The target was a GAF domain-containing protein from Piscinibacter gummiphilus: MPTAQDLRSAVATGLTLAGQAPRVASTCAASSHGDVDDSLAAFNTFSTLLATEGIRAALYSVLRKSDYRFIGIFRFRNGKATSTVHVDRMDLNDLQAATVDEAATYCTLVRDGKAPFVTADATLDPRTALHEARDVVRAYAGIPIVARDGEFIGTLCHYDLEPRSPEQLDLSLLLRVATALGQSGQVPPYPGAGSCTG

The starting binder was a nanobody (VHH): EVQLVESGGGLVQAGGSLRLSCAASGRTQKIVYTGWFRQAPGKERTFVARISWSGGNTYYADSVKGRFTISRDNAKNTVYLQMNSLKPEDTAIYYCAAGPLFHEEKYFKYWGQGTQVTVSS

Predicted starting complex, target first:
């Protein structure tokens, strides 16, 4: 597990709100809500729930730390993106494992940039000016999920249909969660991935 | 838990106009997209238009672009399809549908009963 110090450094270098490569624009702005001690406590709750209740319950605990409507995981295959974990605060029974054209998601910006992508309002962000989702998914934070060997697994996606104050985003928590998911082996596989027969 | 009721269908001459309405009720906060689909006799159902529930994002099938306009009245939880310059090929049962974040037809979970539009030559 990365220490609070390691995550503060990652947040300082990994957050961008203006389309810069994976540098954090300012830890001070992010940390006004995401005090490192508060982030560690929320992460410990996530970790306990991941071990005892499963990935949806664990991610819901992260979702509840914000006003955002959604948290989930997208994985990619053959030009498609699949929401392998989907939590909707307004419809917790919607388990929606949807497969869509990858271009319909902001998650491609995370995968292709190999770095977090964060926007408080996509309608005001030049990086999403031509994206088909910009008028629908307004607030978005995406973090790459990477295995211990460096293999890209997918994206942790935390988003809303309304713009949200940057103070509502705990990027330190999201970075810890994505790191833990990548090391856990518990991210569901892309549907059909184990279909090879010998 | 989400109910959709269409109205406004009928018989109209080619070149005419109709406005379809779709009133949504129940747990409408779940809705991300609302759209219109149509099914002509003997054919599979096809997409016509969709709008985000916030009203800011619209998309049209090529066959209706420029002639049809989808819109939303937030206060009434109602989506409209204004159909102008109607052609006999537009004859179909028109269905209102609502769905979650993903806008492909197979993810739309709530459907109205349909309203008939008949365009005579």
């Amino acid at each position: 597990m990365p220490t609070a110090q390691d995550l503060r450094s990652a947040v300082a270098t990994g957050l961008t709100l203006a389309g810069q490569a994976p540098r954090v624009a300012s830890t001070c702005a992010a940390s006004s809500h995401g005090d490192v001690d508060d982030s560690l406590a929320a992460f410990n709750t996530f970790s306990t729930l991941l071990a005892t209740e499963g990935i949806r319950a664990a991610l819901y605990s992260v979702l509840r730390k914000s006003d955002y409507r959604f948290i989930g995981i997208f994985r990619f295959r053959n030009g498609k993106a699949t929401s392998t974990v989907h939590v909707d605060r307004m419809d917790l029974n919607d388990l929606q494992a949807a497969t869509v054209d990858e271009a319909a998601t902001y998650c491609t910006l995370v995968r292709d940039g190999k770095a977090p992508f964060v926007t408080a309002d996509a309608t005001l962000d030049p990086r999403t000016a031509l994206h088909e989702a910009r008028d629908v998914v307004r607030a978005y934070a995406g973090i790459p999920i990477v295995a211990r060997d460096g293999e890209f697994i997918g994206t942790l996606c935390h988003y809303d249909l309304e713009p949200r104050s940057p103070e509502q985003l705990d990027l330190s928590l999201l970075l810890r969660v994505a790191t833990a998911l990548g090391q856990s082996g518990q991210v569901p596989p892309y549907p059909g991935a184990g279909s090879c027969t010998g | 838990e989400v109910q959709l009721v269409e109205s406004g269908g009928g018989l109209v001459q080619a070149g005419g106009s109709l406005r379809l309405s779709c009133a949504a009720s129940g747990r409408t906060q779940k809705i991300v997209y609302t759209g219109w689909f149509r099914q002509a006799p003997g054919k599979e159902r096809t997409f016509v238009a969709r709008i985000s529930w916030s009203g800011g994002n619209t998309y049209y099938a090529d066959s209706v672009k420029g002639r049809f306009t989808i819109s939303r009245d937030n206060a009434k939880n109602t989506v409209y399809l204004q159909m102008n310059s109607l052609k006999p090929e537009d004859t179909a049962i028109y269905y209102c549908a609502a769905g979650p974040l993903f806008h492909e037809e197979k993810y739309f979970k709530y459907w109205g009963q349909g309203t008939q539009v008949t365009v005579s030559s």

The site combined a largely hydrophobic surface (target F70, F74, A98, V100 and Y159) with acidic loops carrying target D91 and D94, and E132 and D135. Numbering is sequential along each chain, without an antibody scheme. Nothing was measured in the lab, and every structure and outcome was computed.

## Variant 1: K30R and N57S

Binder K30 formed a salt bridge with target D91, while binder N57 hydrogen-bonded to the target's E132 backbone. Following K30R and N57S, the complex was predicted to be far less stable. The binder could not be placed reliably, leaving the cause open.

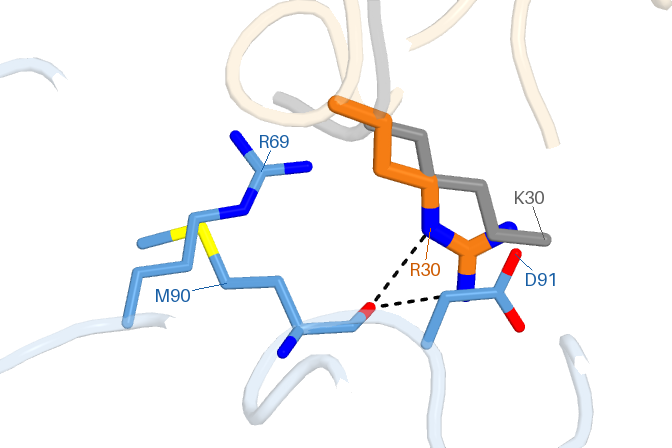
K30R, with the old side chain gray, the new one orange, and target R69, M90 and D91 blue. Only one of the repeated predictions is pictured each time, with dashes for its possible hydrogen bonds; only those that persist from model to model count as bonds in the text.

## Variant 2: Q29F and F102G

Binder Q29 rested against target M90, and binder F102 against target F74, H86, Q96, A98 and V100. As a result of Q29F and F102G, much predicted affinity was lost. No dependable structure emerged, but removing the ring at 102 plausibly emptied a hydrophobic patch.

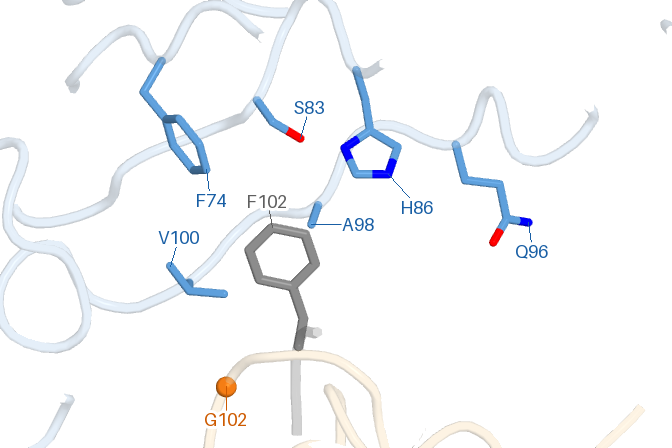
F102G beside target F74, H86, A98 and V100.

## Variant 3: K30H and E104S

Binder K30 paired with target D91, whereas binder E104 only grazed target T99, V100 and D101. K30H with E104S was predicted to make a far worse binder. Its placement was uncertain, though a mostly neutral histidine would probably forfeit the salt bridge.

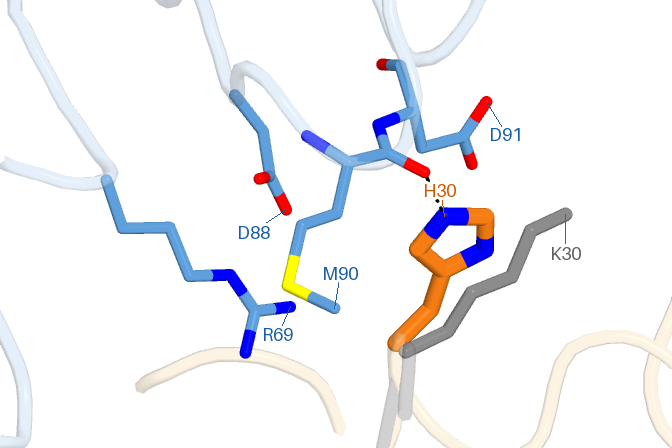
K30H near target R69, M90 and D91.

## Variant 4: G56F and L101V

Binder G56 brushed target D135, and binder L101 lay against target Y159. In predicted binding, G56F with L101V was a large step backward. The modelled geometry was unreliable, but valine may have been too short, or phenylalanine awkward in CDR2.

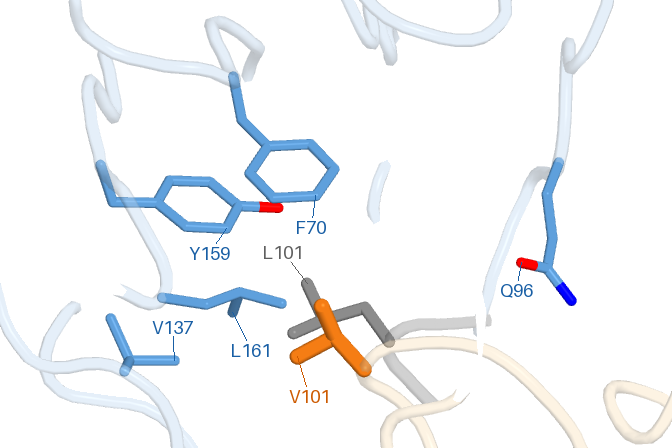
L101V among target F70, V137 and Y159.

## Variant 5: L101M and K109R

Binder L101 contacted target Y159, and binder K109 formed a salt bridge with target D94. Following L101M and K109R, the modelled complex was far less stable. Hydrophobicity and charge were conserved, and there was no trustworthy structure to explain the loss.

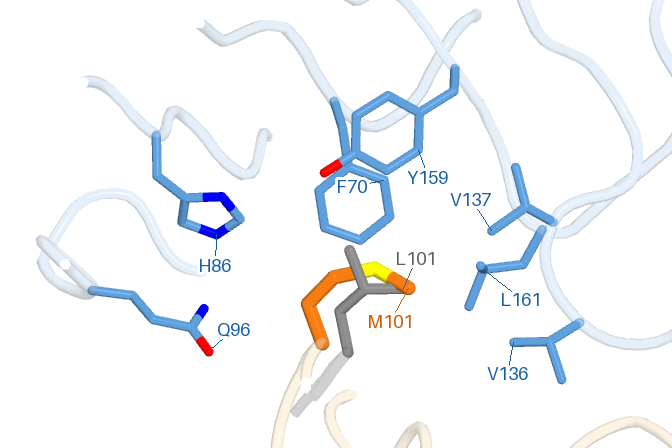
L101M near target F70, Y159 and L161.

## Variant 6: V32A and P100S

Binder V32 in CDR1 leaned on target L161, while binder P100 in CDR3 skimmed target D94 and Q96. As a result of V32A and P100S, predicted affinity was gained, and both entered the parent sequence.

The new residues made only light contact. In CDR2, however, binder S52 and S54 gained hydrogen bonds to target D135, while binder N57 stopped packing against target V136. A smaller side chain and a freer backbone may together have let the loops settle differently.

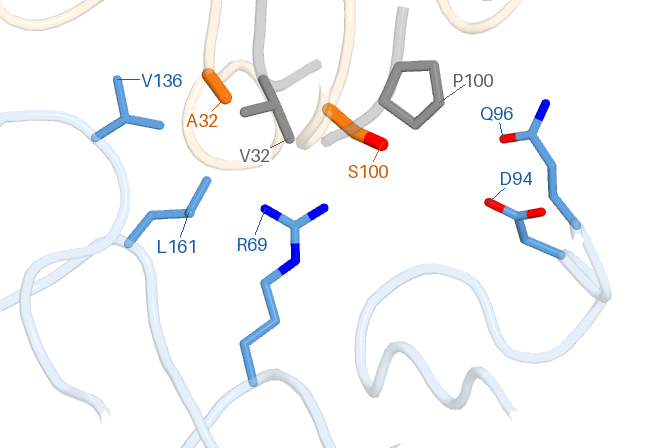
V32A and P100S with target R69, D94, Q96, V136 and L161.

## Variant 7: S100A and H103G

Binder S100 lightly touched target R69, F70 and L161, and binder H103 hydrogen-bonded to target E132. S100A with H103G gave a much poorer predicted binder, with no reliable placement. Losing the histidine's bond and loosening CDR3 were possible causes.

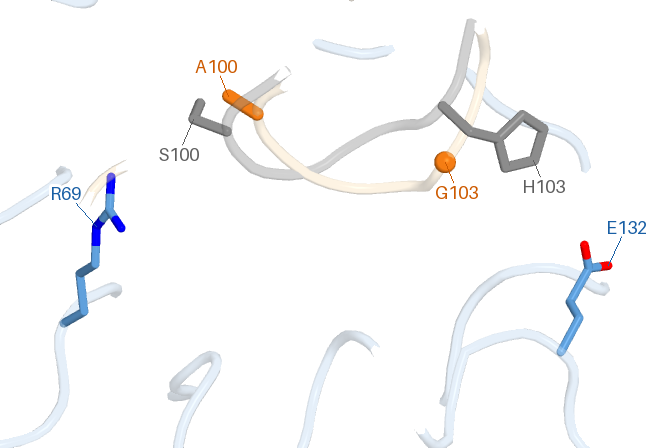
S100A and H103G with target R69 and E132.

## Variant 8: S52P and F102W

Binder S52 hydrogen-bonded to target D135, and binder F102 covered target F74, A98 and V100. In predicted binding, S52P with F102W improved on the parent sequence, and both were carried forward.

P52 packed against target D135 and V136, while W102 kept the old ring's partners and added target T105. The extra packing apparently outweighed the hydrogen bonds to target D135 lost at binder positions 52, 54 and 56, though neither replacement could be credited alone.

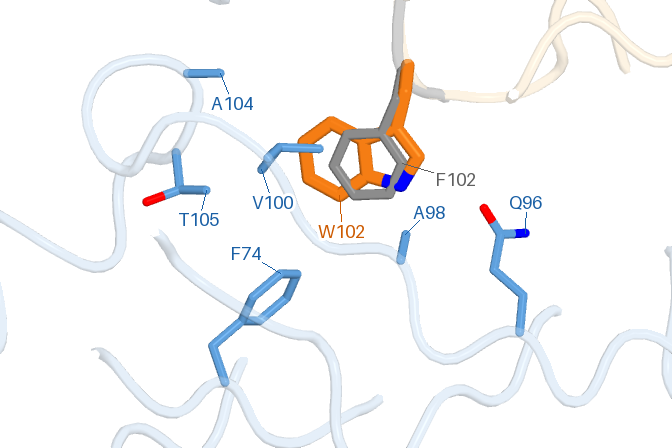
F102W beside target F74, A98, V100 and T105.

## Variant 9: K30R and L101R

Binder K30 engaged target R69, M90 and D91, and binder L101 sat against target F70 and Y159. Following K30R and L101R, the complex was predicted to be less stable.

R30 lost the salt bridge to target D91, and R101 the contact with target F70. Binder R27 and H103 also lost hydrogen bonds. Arginine probably had the wrong geometry at 30 or too much polarity at 101.

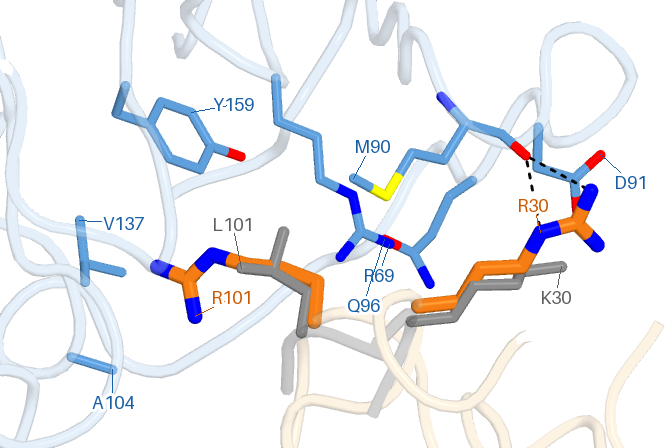
K30R and L101R with target R69, M90, D91 and Y159.

## Variant 10: G56Y and Y107F

Binder G56 grazed target D135, while binder Y107 contacted target Q96 and A98 and hydrogen-bonded to the T99 backbone. As a result of G56Y and Y107F, predicted affinity was lost.

Y56 found no lasting partner, and F107 lay against target A98 and V100 without the hydrogen bond. The missing hydroxyl was a plausible cause, although CDR2 contacts also shifted.

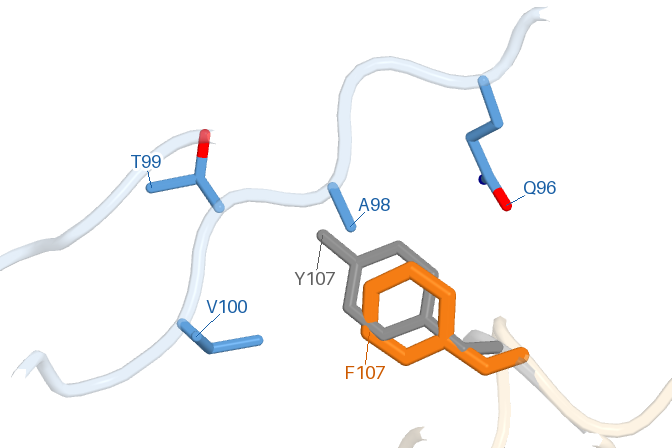
Y107F beside target Q96, A98, T99 and V100.

## Variant 11: N57H and L101Y

The binder's N57 backbone bonded to target D135, and binder L101 touched target F70 and Y159. N57H with L101Y was expected to bind far more weakly. H57 kept its bond, while Y101 exchanged target F70 for V137, suggesting that the larger ring fitted poorly.

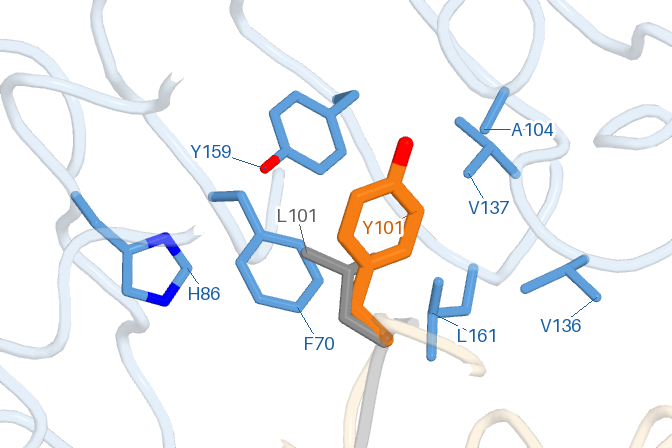
L101Y among target F70, V137 and Y159.

## Variant 12: Y59R and S100M

Binder Y59 had only glancing contact with target E132, as did binder S100 with target R69, F70 and L161. In predicted binding, Y59R with S100M was a large setback.

R59 made no stable contact, M100 brushed target D88 and D94, and binder K30 lost its hold on target R69 and M90. Bulk at binder position 100 may have displaced CDR1.

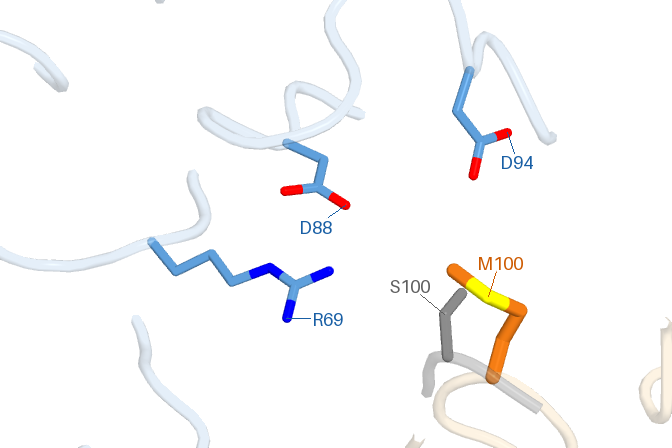
S100M near target R69, D88 and D94.

## Variant 13: K30R and W102F

Binder K30 paired with target D91, and binder W102 spanned target F74, A98, V100 and T105. Following K30R and W102F, the modelled complex was far less stable.

R30 touched target D91 without a salt bridge, and F102 missed target T105. Binder R27 lost its bond to target M90, and binder L101 its contact with target F70, suggesting a disturbance across both loops.

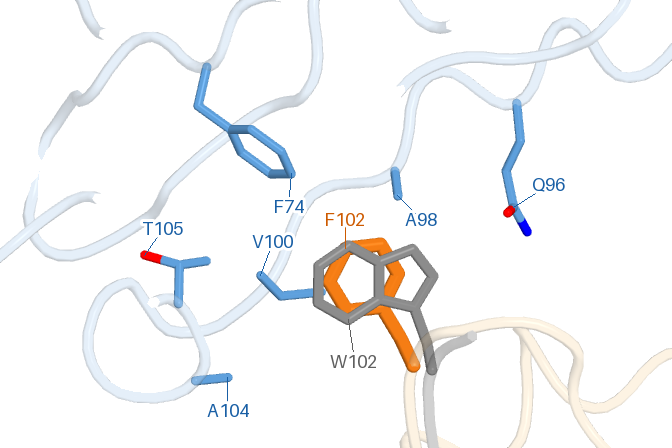
W102F beside target F74, A98, V100 and T105.

## Variant 14: S100P and L101F

Binder S100 skimmed target R69, F70 and L161, while binder L101 rested on target F70 and Y159. As a result of S100P and L101F, predicted affinity fell sharply. P100 touched the target only lightly and F101 added target V137 and L161, so the contacts did not explain the drop.

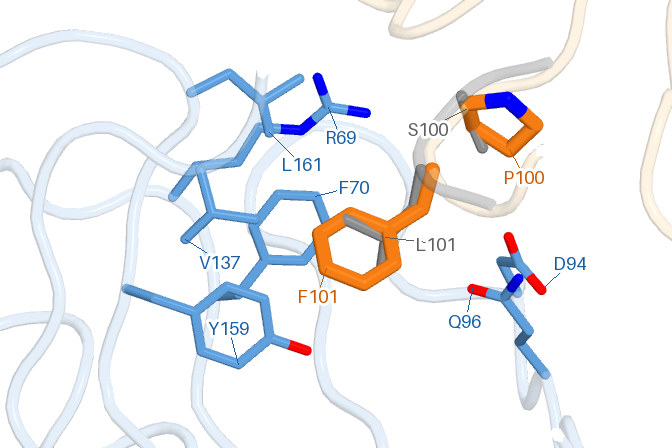
S100P and L101F with target F70, V137, Y159 and L161.

## Variant 15: I31F and L101F

Binder I31 just reached target L161, and binder L101 contacted target F70 and Y159. I31F with L101F was predicted to make a far worse binder. F31 remained peripheral, while F101 kept only target Y159. Both L101F variants lost despite differing contacts, hinting that leucine's shape mattered.

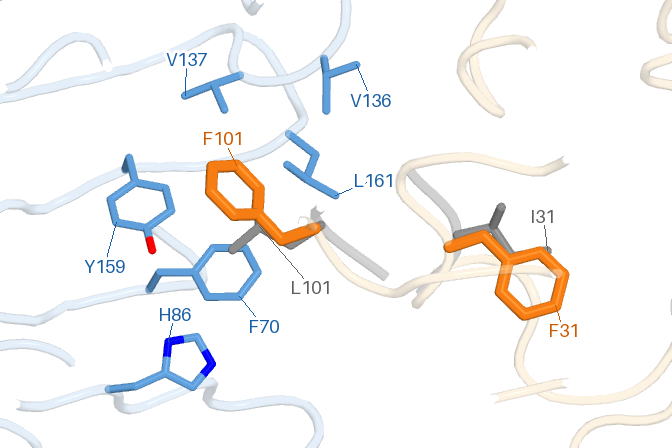
I31F and L101F with target F70, Y159 and L161.

## Variant 16: K30Y and I31V

Binder K30 engaged target R69, M90 and D91, and binder I31 grazed target L161. In predicted binding, K30Y with I31V fell far behind the parent sequence. V31 kept the light contact, but Y30 held only target M90, so the lost salt bridge and backbone bond were the likelier cause.

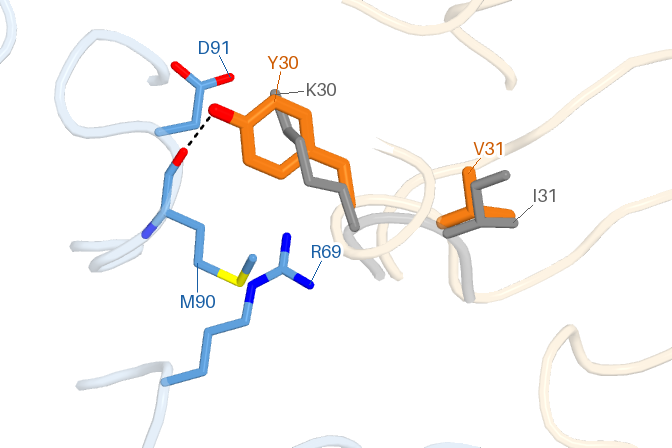
K30Y and I31V near target R69, M90 and D91.

## Variant 17: G99S and W102F

Binder G99 had no consistent partner, while binder W102 covered target F74, A98, V100 and T105. Following G99S and W102F, the complex was predicted to be about equally stable, and the parent sequence was retained.

S99 also found no partner, and F102 gave up only target T105. Unless serine compensated, either ring sufficed, which pointed toward S52P for the gain in variant 8 and K30R for the loss in variant 13.

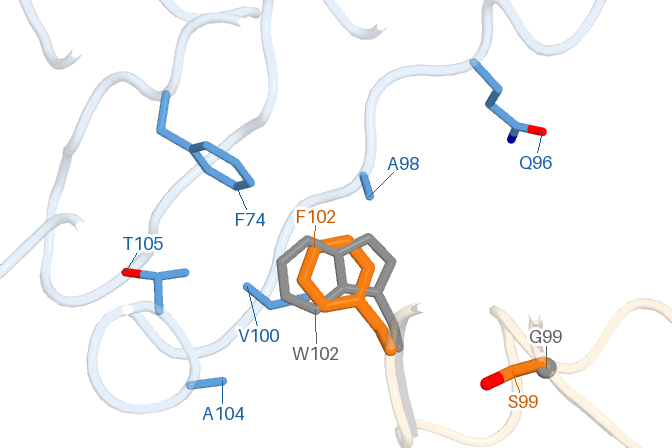
G99S and W102F with target F74, A98, V100 and T105.

## Variant 18: P52I and L101M

Binder P52 lay against target D135 and V136, and binder L101 against target F70 and Y159. As a result of P52I and L101M, much predicted affinity was lost. No convincing structure emerged. L101M had accompanied a similar loss in variant 5, but giving up proline's rigidity could also have contributed.

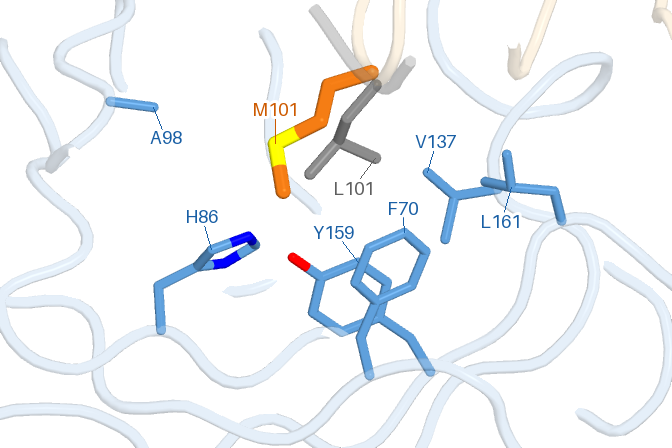
L101M among target F70, V137 and Y159.

## The resulting design

The best design was variant 8, carrying V32A, S52P, P100S and F102W: EVQLVESGGGLVQAGGSLRLSCAASGRTQKIAYTGWFRQAPGKERTFVARIPWSGGNTYYADSVKGRFTISRDNAKNTVYLQMNSLKPEDTAIYYCAAGSLWHEEKYFKYWGQGTQVTVSS

It was predicted to bind far better than the starting nanobody, with a confidently modelled interface.

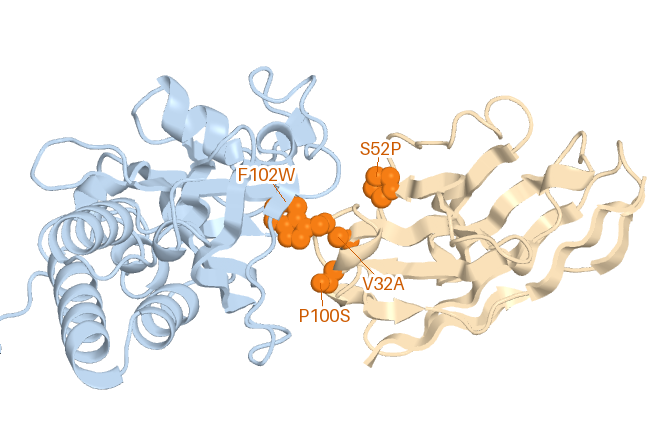
The final complex, with the target pale blue, the binder pale orange and the replaced side chains as orange spheres.

The predictions favored a hydrophobic CDR3 core, with leucine at binder position 101 against target F70 and Y159, and tryptophan or phenylalanine at 102 over target F74, A98 and V100. Around it, binder K30 and K109 supplied positive charge to the target's D91 and D94 loop, while binder H103 and Y107 hydrogen-bonded to target E132 and the T99 backbone, respectively. Proline at binder position 52 suited target D135 and V136, and small residues at binder positions 32 and 100 were favored as a pair.

The predictions argued against replacing binder L101 or K30, even with similar residues, and against removing the ring at 102, dropping the hydroxyl at 107 or adding bulk at 100. Because replacements always came in pairs, each of these single-position preferences remained an inference.